# Side-chain changes in a minibinder against a HicB-like antitoxin protein

The target is a HicB-like antitoxin domain-containing protein from Alphaproteobacteria.

Target sequence: MAYYIALIHKEPDSGFGVSFPDVPGVTTVADTLDEAMSEAANALGFAFEDWNGERPAPRTLDALRQDPVFLDLSTDAVVAAVTPAPGMADAA

Starting binder sequence: MSEKNKRLLVLAKKIRDILKEMYKNRKDKKKIEELKEEIREVEKEAKKIKAKEKYSRIVERSINPALKWDGKQYAIFAYILEQVVKEMEAMQ

Computed backbone of the complex, before any changes:
């Protein structure tokens, strides 16, 4: 079961924004942190339904923390391990 | 690398560079709006490519965060796109 590291930031003019260092272009936003966590899994799962080809390989948190750019960018962020949610059509 | 992927690489580099400028100018709302207009021009270019490829999806998905987010999130997205640019350049 693969996990992808997510960064969750709260900015003054936005809600809780979620990004994935290893999954480009996948983001979501929510009004609360709890919603951001749920939406992160859903956004990742939805993107992987449309990904065509091999999914990006996730880096471990230890590997990401060896990159000083990541360390700087993750300051003041919630750092979470996220598993993609099952497809929503299948959950019905 | 396909001709469409070469074009997508140019667009990914443009978005990355605009995001870096947005971060540098994050407290200047007039400059941010100018840079968002440059992002919208990239969106128009990206829609002309009409490819259902991994990198086309990544470029398209990068537009909305560049328009909606602020602050340190600009730098995070530039970092993510830098990894994409390096991956695409390695496919030469």
């Amino acid at each position: 079961m693969a996990y992808y590291i997510a960064l969750i930031h709260k900015e003054p003019d936005s809600g809780f924004g979620v990004s994935f260092p290893d999954v480009p272009g996948v983001t979501t936003v929510a009004d609360t942190l709890d919603e951001a966590m749920s939406e992160a899994a859903n956004a990742l799962g939805f993107a992987f339904e449309d990904w065509n080809g091999e999914r990006p390989a996730p880096r471990t948190l230890d590997a990401l923390r060896q990159d000083p750019v990541f360390l700087d960018l993750s300051t003041d962020a919630v750092v979470a391990a996220v598993t993609p949610a099952p497809g929503m059509a299948d959950a019905a | 690398m396909s001709e469409k992927n070469k074009r997508l690489l140019v667009l990914a580099k443009k978005i990355r560079d605009i995001l870096k400028e947005m971060y540098k100018n994050r407290k200047d709302k007039k400059k941010i709006e100018e840079l968002k207009e440059e992002i919208r021009e990239v969106e128009k270019e990206a829609k002309k490519i009409k490819a259902k490829e991994k990198y086309s999806r990544i470029v398209e998905r990068s537009i909305n965060p560049a328009l909606k987010w602020d602050g340190k999130q600009y730098a995070i997205f530039a970092y993510i796109l830098e990894q994409v640019v390096k991956e695409m350049e390695a496919m030469q």

All structures and binding effects here are model predictions, so experiments might show something different.

## Step 1: D70I

Adding D70I to the binder is predicted to make binding weaker. The binder's Asp70 sits in a loop near the target's Glu11 and Asp13, so removing its negative charge might seem to relieve repulsion. Yet the isoleucine variant cannot be placed reliably on the target. Perhaps a branched, hydrophobic side chain suits this polar spot even less. The starting design stays.

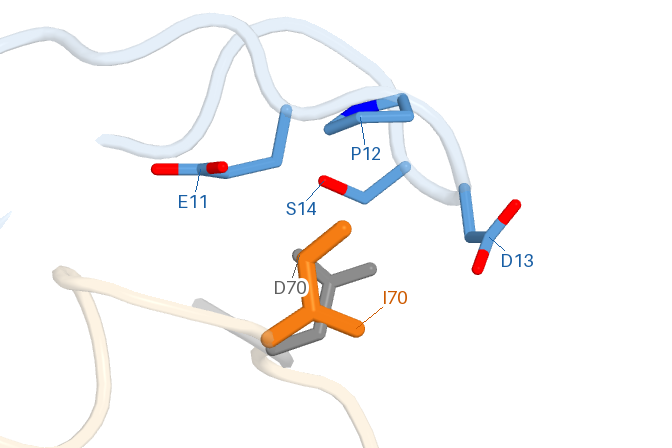
D70I near the target's Glu11, Asp13 and Ser14, with the old side chain in gray, the new one in orange and target residues in blue. These views use one predicted model apiece and draw its polar contacts as dashes; the discussion ignores those that don't recur across predictions.

## Step 2: R61Y and G71N

Once R61Y and G71N are in the sequence, affinity is expected to be lower. Arg61, in binder helix 3, lies against the target's Gly25 and forms a salt bridge with its Asp50, while the binder's loop residue Gly71 has no steady partner. The variant's position on the target is uncertain, and the two effects cannot be separated. Neither change is kept.

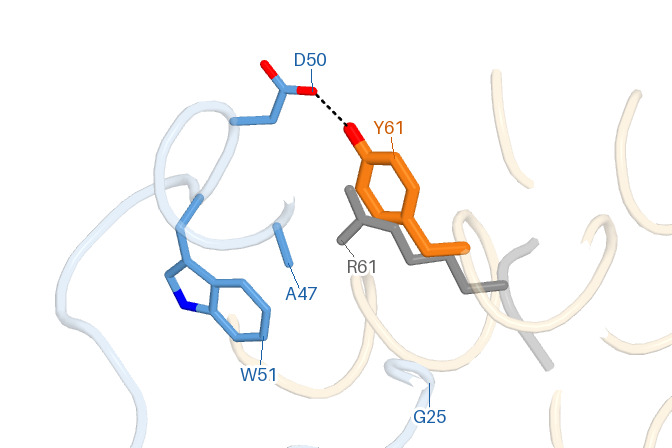
R61Y with the target's Gly25, Ala47, Asp50 and Trp51.

## Step 3: R61L

R61L likely makes this a far tighter binder than the best design so far, according to the prediction. Binder position 61 gives up its contacts with the target's Gly25 and Asp50, and the leucine settles against Val26, Ala43 and Phe46 instead. This hydrophobic patch plausibly rewards a compact nonpolar side chain enough to outweigh the lost salt bridge.

The binder also shifts. Its Lys54 gains a backbone hydrogen bond with target Asp50 and a contact with Trp51, and its Arg57 bonds to the backbone of target Phe46. Binder Asp70 moves clear of target Glu11, although Ile58 loses target Pro24 and Lys72 loses its bond to target Asp72. R61L is carried forward.

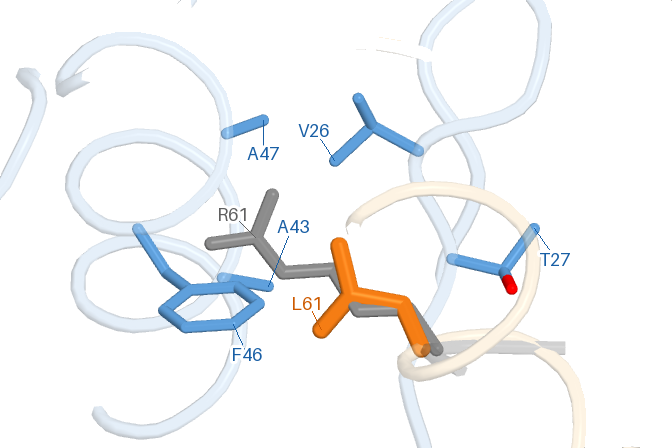
R61L among the target's Val26, Thr27, Ala43, Phe46 and Ala47.

## Step 4: R57T and G71P

Under R57T and G71P, the computed affinity moves sharply downward. Arg57, in binder helix 3, rests on the target's Phe46, bonds to its backbone and forms salt bridges with Glu49 and Asp50. Threonine is uncharged and probably too short to substitute, while proline may distort the binder loop at 71. Either could explain why no dependable bound arrangement emerges, and both are dropped.

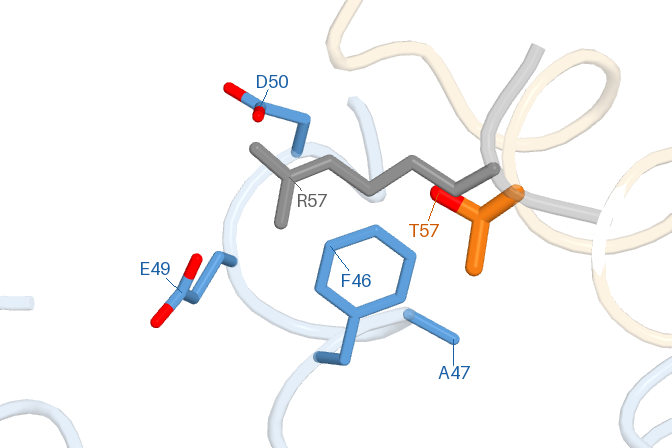
R57T beside the target's Phe46, Ala47, Glu49 and Asp50.

## Step 5: E53D

The E53D variant is predicted to bind about on par with the best design so far. This binder loop residue only grazes the target's Asp50 and Asn52, before and after the change. Shortening the side chain while keeping its charge seems to matter little, and Glu53 stays.

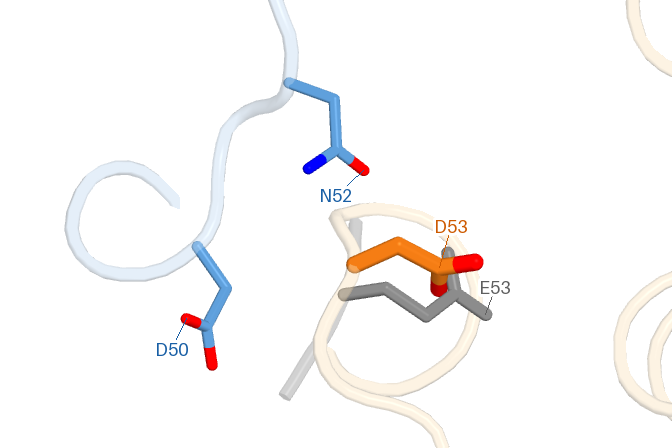
E53D near the target's Asp50 and Asn52.

## Step 6: K52E

Adding K52E should make binding much weaker in the model. The binder's loop residue Lys52 lies against the target's Asp50, and with glutamate there the complex is poorly defined. Reversing the charge probably turns attraction to this acidic region into repulsion. Lys52 is retained.

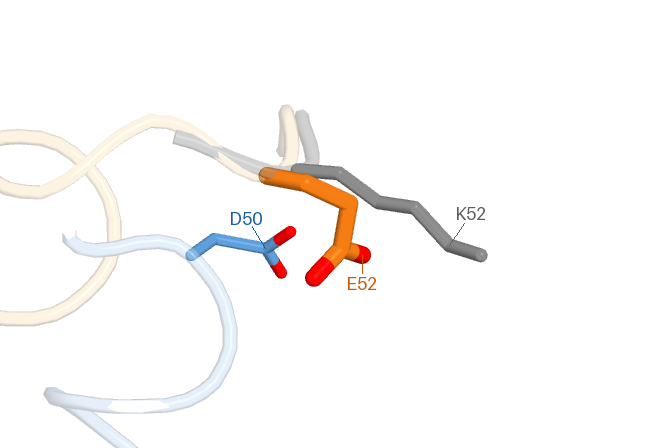
K52E next to the target's Asp50.

## Step 7: Q73E

Once Q73E is in the sequence, predicted affinity is far lower. Gln73, in binder helix 4, hydrogen-bonds to the target's Ser14 and to the backbone of His9 and Gly15, while resting against His9 and Glu11. Glutamate has nearly the same shape, but it lacks the amide's hydrogen-bond donor and would bring negative charge beside target Glu11. That may be why the variant finds no clear placement. Gln73 stays.

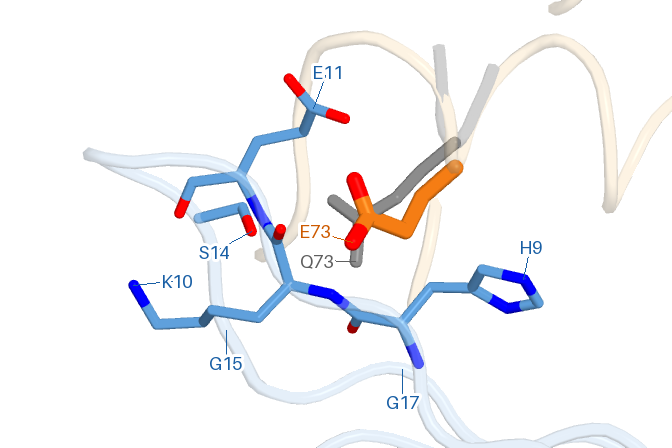
Q73E with the target's His9, Glu11, Ser14 and Gly15.

## Step 8: G71S

G71S is expected to make a much looser binder than the best design so far. The binder's Gly71 only brushes the target's Glu11, and the variant cannot be positioned with confidence, so contacts do not explain the loss. The loop may need a backbone shape or a tight space that suits only glycine, which would also fit the asparagine and proline variants. Gly71 is kept.

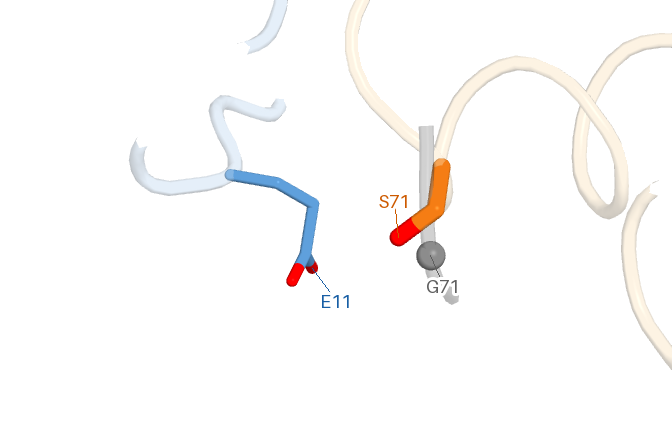
G71S near the target's Glu11.

## Step 9: E53N

Under E53N, the modelled affinity moves upward. The binder's Asn53 makes the same glancing contacts with target Asp50 and Asn52 as glutamate, so no new interaction accounts for the gain. Step 5 offers a useful comparison: aspartate is about the size of asparagine, yet makes little difference. The benefit therefore probably comes from removing a negative charge near an acidic surface. E53N is carried forward with R61L.

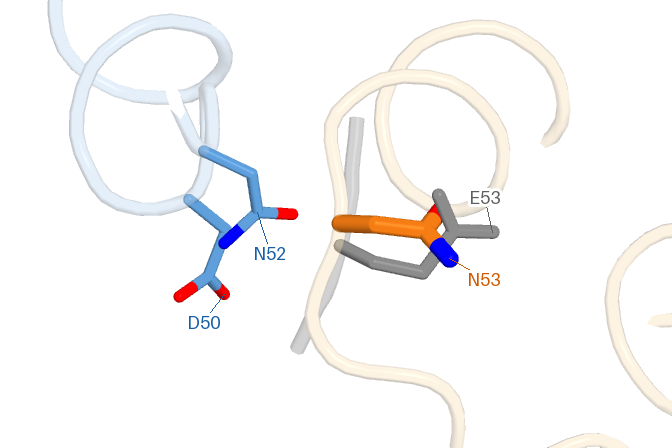
E53N beside the target's Asp50 and Asn52.

## Step 10: K52Y

The K52Y variant is predicted to show far weaker binding than the best design so far. The binder's Lys52 now only skims the target's Asp50 and Asn52, yet tyrosine leaves the binding geometry unresolved. Together with K52E, this suggests that the positive charge helps even without close contact. Lys52 remains.

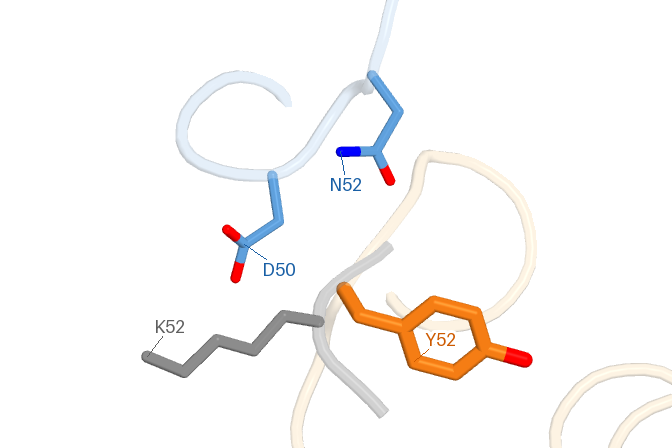
K52Y with the target's Asp50 and Asn52.

## Step 11: K54F

Adding K54F is expected to weaken binding greatly. Lys54, at the start of binder helix 3, leans on the target's Trp51 and shares a backbone hydrogen bond with Asp50. An aromatic ring might look like a good neighbour for tryptophan, but the model yields no trustworthy complex. The rigid ring may crowd the close approach of the two backbones. The change is discarded.

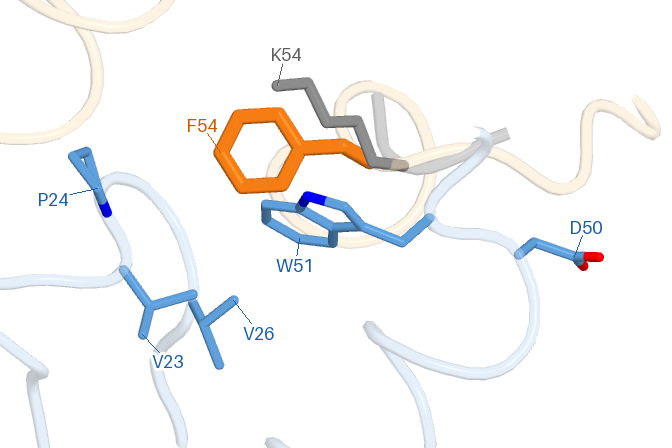
K54F among the target's Val23, Pro24, Val26, Asp50 and Trp51.

## Step 12: R57D and F77Q

With R57D and F77Q in the sequence, computed affinity is much lower. Aspartate at binder position 57 would face the target's Glu49 and Asp50 with a like charge where arginine forms salt bridges. Glutamine at 77, in helix 4, removes a ring that covers target Thr27. Charge reversal is a plausible cause, but the variant has no reliable placement and neither change is tested alone. Both are dropped.

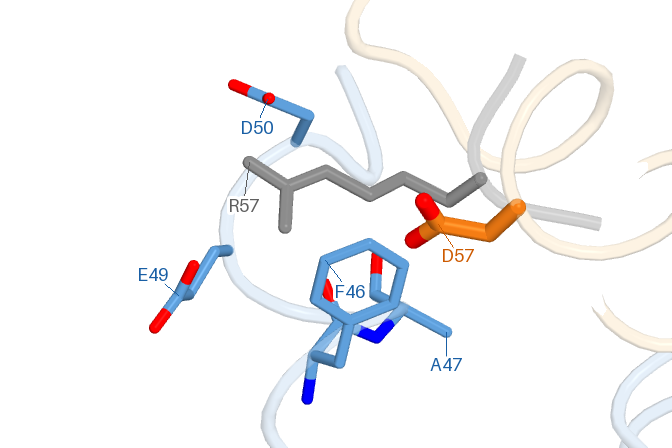
R57D near the target's Phe46, Ala47, Glu49 and Asp50.

## Step 13: K54I

K54I likely gives a far looser binder than the best design so far, by the model's estimate. The contacts of binder Lys54 with target Asp50 and Trp51 give way to an uncertain arrangement. Since isoleucine and phenylalanine fare alike, this position seems to prefer a flexible side chain with a polar tip. Lys54 is kept at this step.

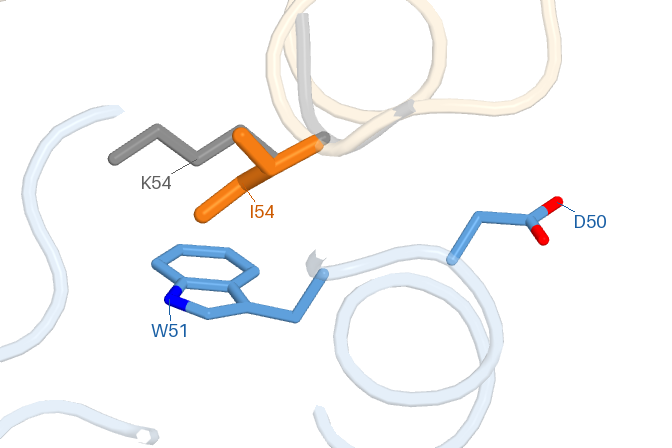
K54I beside the target's Asp50 and Trp51.

## Step 14: N53Y and Q73Y

Under N53Y and Q73Y, predicted affinity falls steeply. The binder's Asn53 is only lightly in touch with target Asp50 and Asn52, whereas its Gln73 bonds to target His9, Ser14 and Gly15. A bulky tyrosine is unlikely to reproduce that network, and no well-defined complex results. Step 7 makes position 73 the stronger suspect, though Tyr53 may contribute. Neither change is kept.

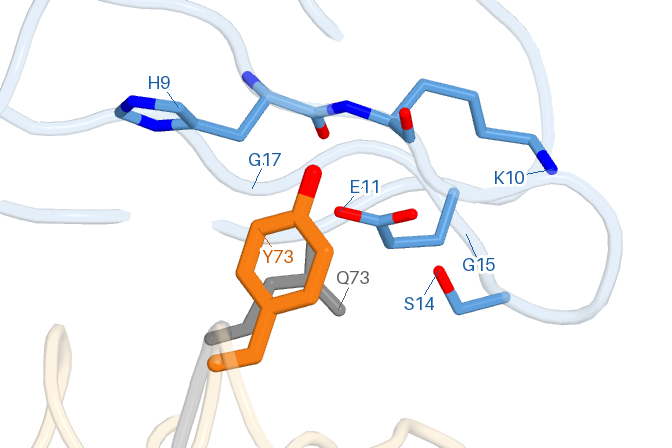
Q73Y among the target's His9, Glu11, Ser14 and Gly15.

## Step 15: N53R and K68L

The variant with N53R and K68L is expected to bind far more weakly than the best design so far. Lys68, at the end of binder helix 3, lies against the target's Val29 and makes a backbone hydrogen bond with Gly15. Leucine removes a positive charge near target Asp31, while arginine adds bulk to the binder's lightly engaged position 53. The variant's placement is doubtful and the cause cannot be isolated, so both changes are set aside.

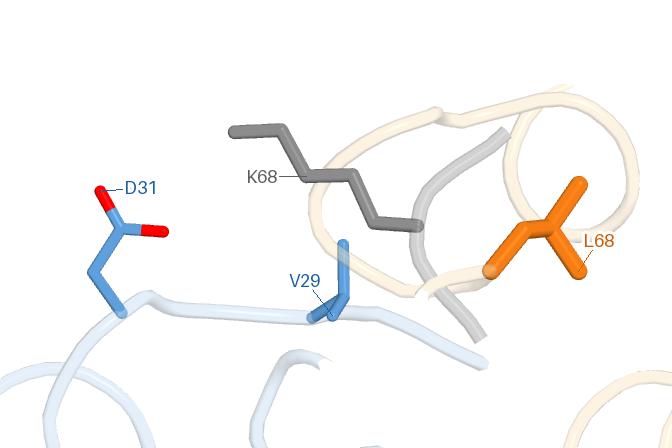
K68L with the target's Val29 and Asp31.

## Step 16: K54Q and R57K

Adding K54Q and R57K should make binding tighter, the model predicts. The binder's Gln54 still leans on target Trp51, but bonds to the backbone of Asn52 in place of Asp50. Its Lys57 preserves what arginine does on the target: the backbone bond to Phe46, packing against Phe46, Ala47 and Asp50, and salt bridges with Glu49 and Asp50.

Elsewhere, binder Lys52 closes on target Asp50 and binder Trp69 gains target Val18 and Thr27, while binder Ile80 loses target Gly25 and Thr27. Both new side chains are flexible and polar, which may be why they fit, but neither can take the credit alone. Both are carried forward.

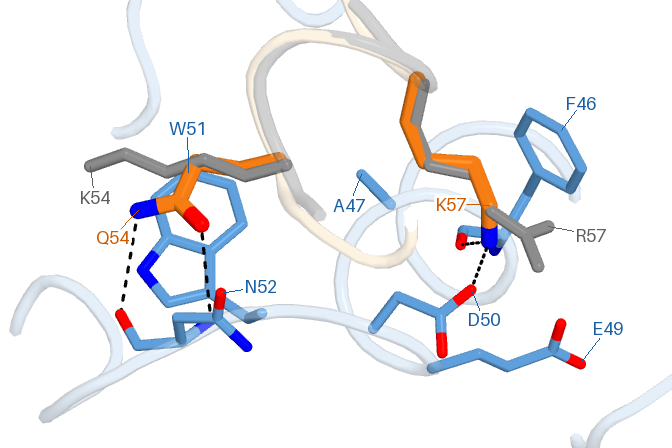
K54Q and R57K with the target's Phe46, Glu49, Asp50, Trp51 and Asn52.

## Step 17: L61N and K72R

Once L61N and K72R are in the sequence, modelled affinity is far lower. Where the binder's Leu61 fits against target Val26, Ala43 and Phe46, asparagine only grazes Thr27 and Phe46. Neighbours on binder helix 3 loosen too: Lys57, Glu60 and Pro65 lose their packing with target Ala47, Phe46 and Thr27, respectively.

In binder helix 4, Arg72 trades lysine's faint contact with target Glu11 for hydrogen bonds to the backbone of target Asp72 and Thr75. The lost hydrophobic packing is the likelier cause, in line with step 3, although the changes come as a pair. Neither is kept.

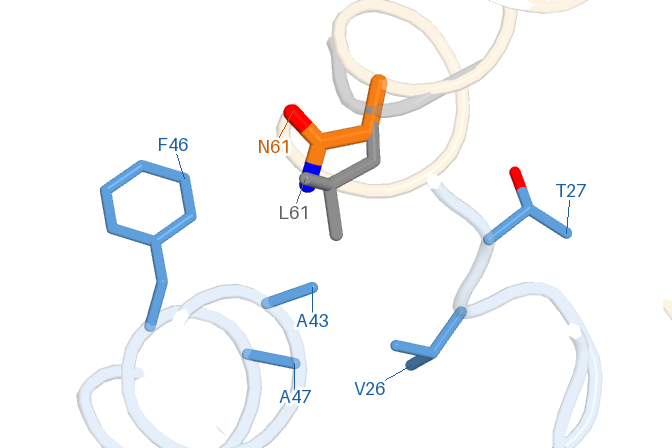
L61N among the target's Val26, Thr27, Ala43 and Phe46.

## Step 18: W69A

W69A is predicted to make a tighter binder than the best design so far. The binder's loop residue Trp69 spreads over target Gly17, Val18, Thr27 and Val29, whereas alanine merely brushes Ser14, so local contacts do not explain the gain.

Farther away, binder Gln54 gains a backbone hydrogen bond with target Asp50, along with packing and a further hydrogen bond to Asn52. Binder Leu61 and Val84 lose contact with target Val26 and Pro24, respectively. Removing the large ring may let helix 3 seat more favorably. W69A is carried forward.

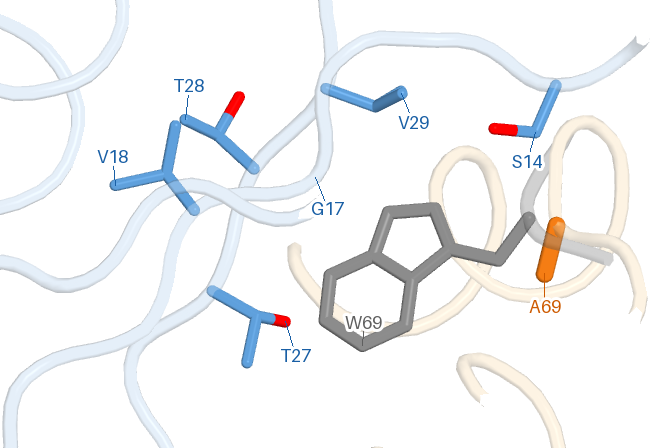
W69A with the target's Ser14, Gly17, Val18, Thr27 and Val29.

## Step 19: E60K

Under E60K, the computed affinity hardly moves. Glu60, in binder helix 3, touches the target's Phe46, while lysine finds no lasting partner. That contact may be dispensable, or a more suitable charge may offset its loss. Glu60 stays.

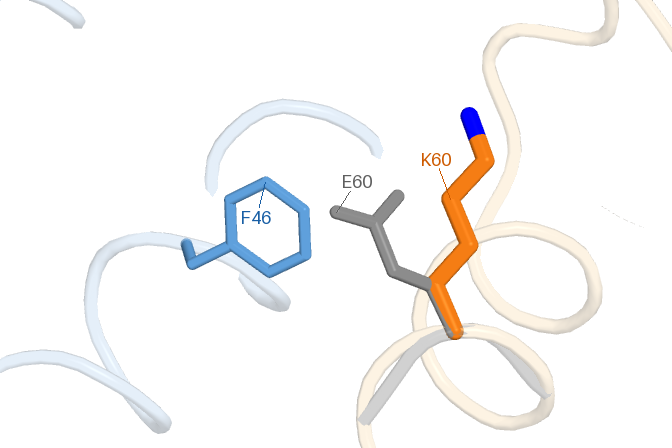
E60K near the target's Phe46.

## The best design overall

The design from step 18 ranks highest. It carries E53N, K54Q, R57K, R61L and W69A, and is predicted to bind far better than the starting design, with a confidently modelled interface.

Final binder sequence: MSEKNKRLLVLAKKIRDILKEMYKNRKDKKKIEELKEEIREVEKEAKKIKAKNQYSKIVELSINPALKADGKQYAIFAYILEQVVKEMEAMQ

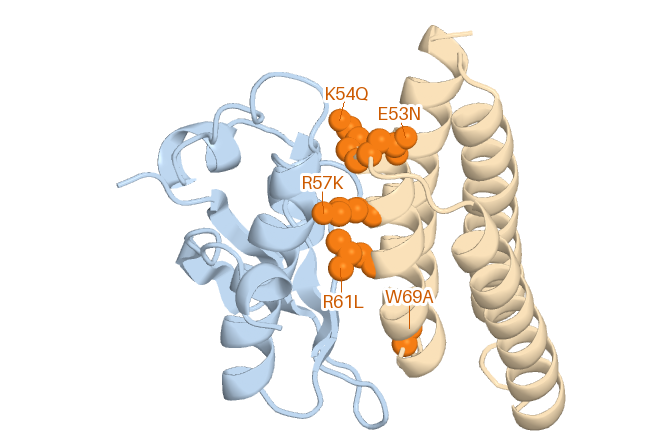
The whole final complex, with the target in pale blue, the binder in pale orange and side chains that differ from the start as orange spheres.

## What this target wants from a binder

Along binder helix 3, the predictions favor a compact hydrophobic residue at 61, with leucine meeting the target's Ala43 and Phe46. Position 57 suits a long, positive side chain that reaches target Glu49 and Asp50, and position 54 a flexible polar one, such as glutamine, beside target Trp51 and Asn52. In the preceding binder loop, they favor lysine at 52 and a small, neutral asparagine at 53.

At the other end of the interface, they favor the binder's Gln73 for its hydrogen bonds to target His9, Ser14 and Gly15, together with Gly71, Asp70 over isoleucine, and Ala69 over tryptophan. Binder Lys68, which ends up in a salt bridge with target Asp31, and Phe77, over target Gly17 and Thr27, also look worth keeping, though each is changed only as part of a pair.

The predictions argue against acidic residues at binder positions 52 and 73, tyrosine at 52 and bulky hydrophobic residues at 54. Paired changes also caution against losing the positive charge at 57 or making 61 polar. A side chain's contacts alone are an unreliable guide to its predicted value: the well-packed Trp69 is better replaced, while the barely engaged Gly71 is better left alone.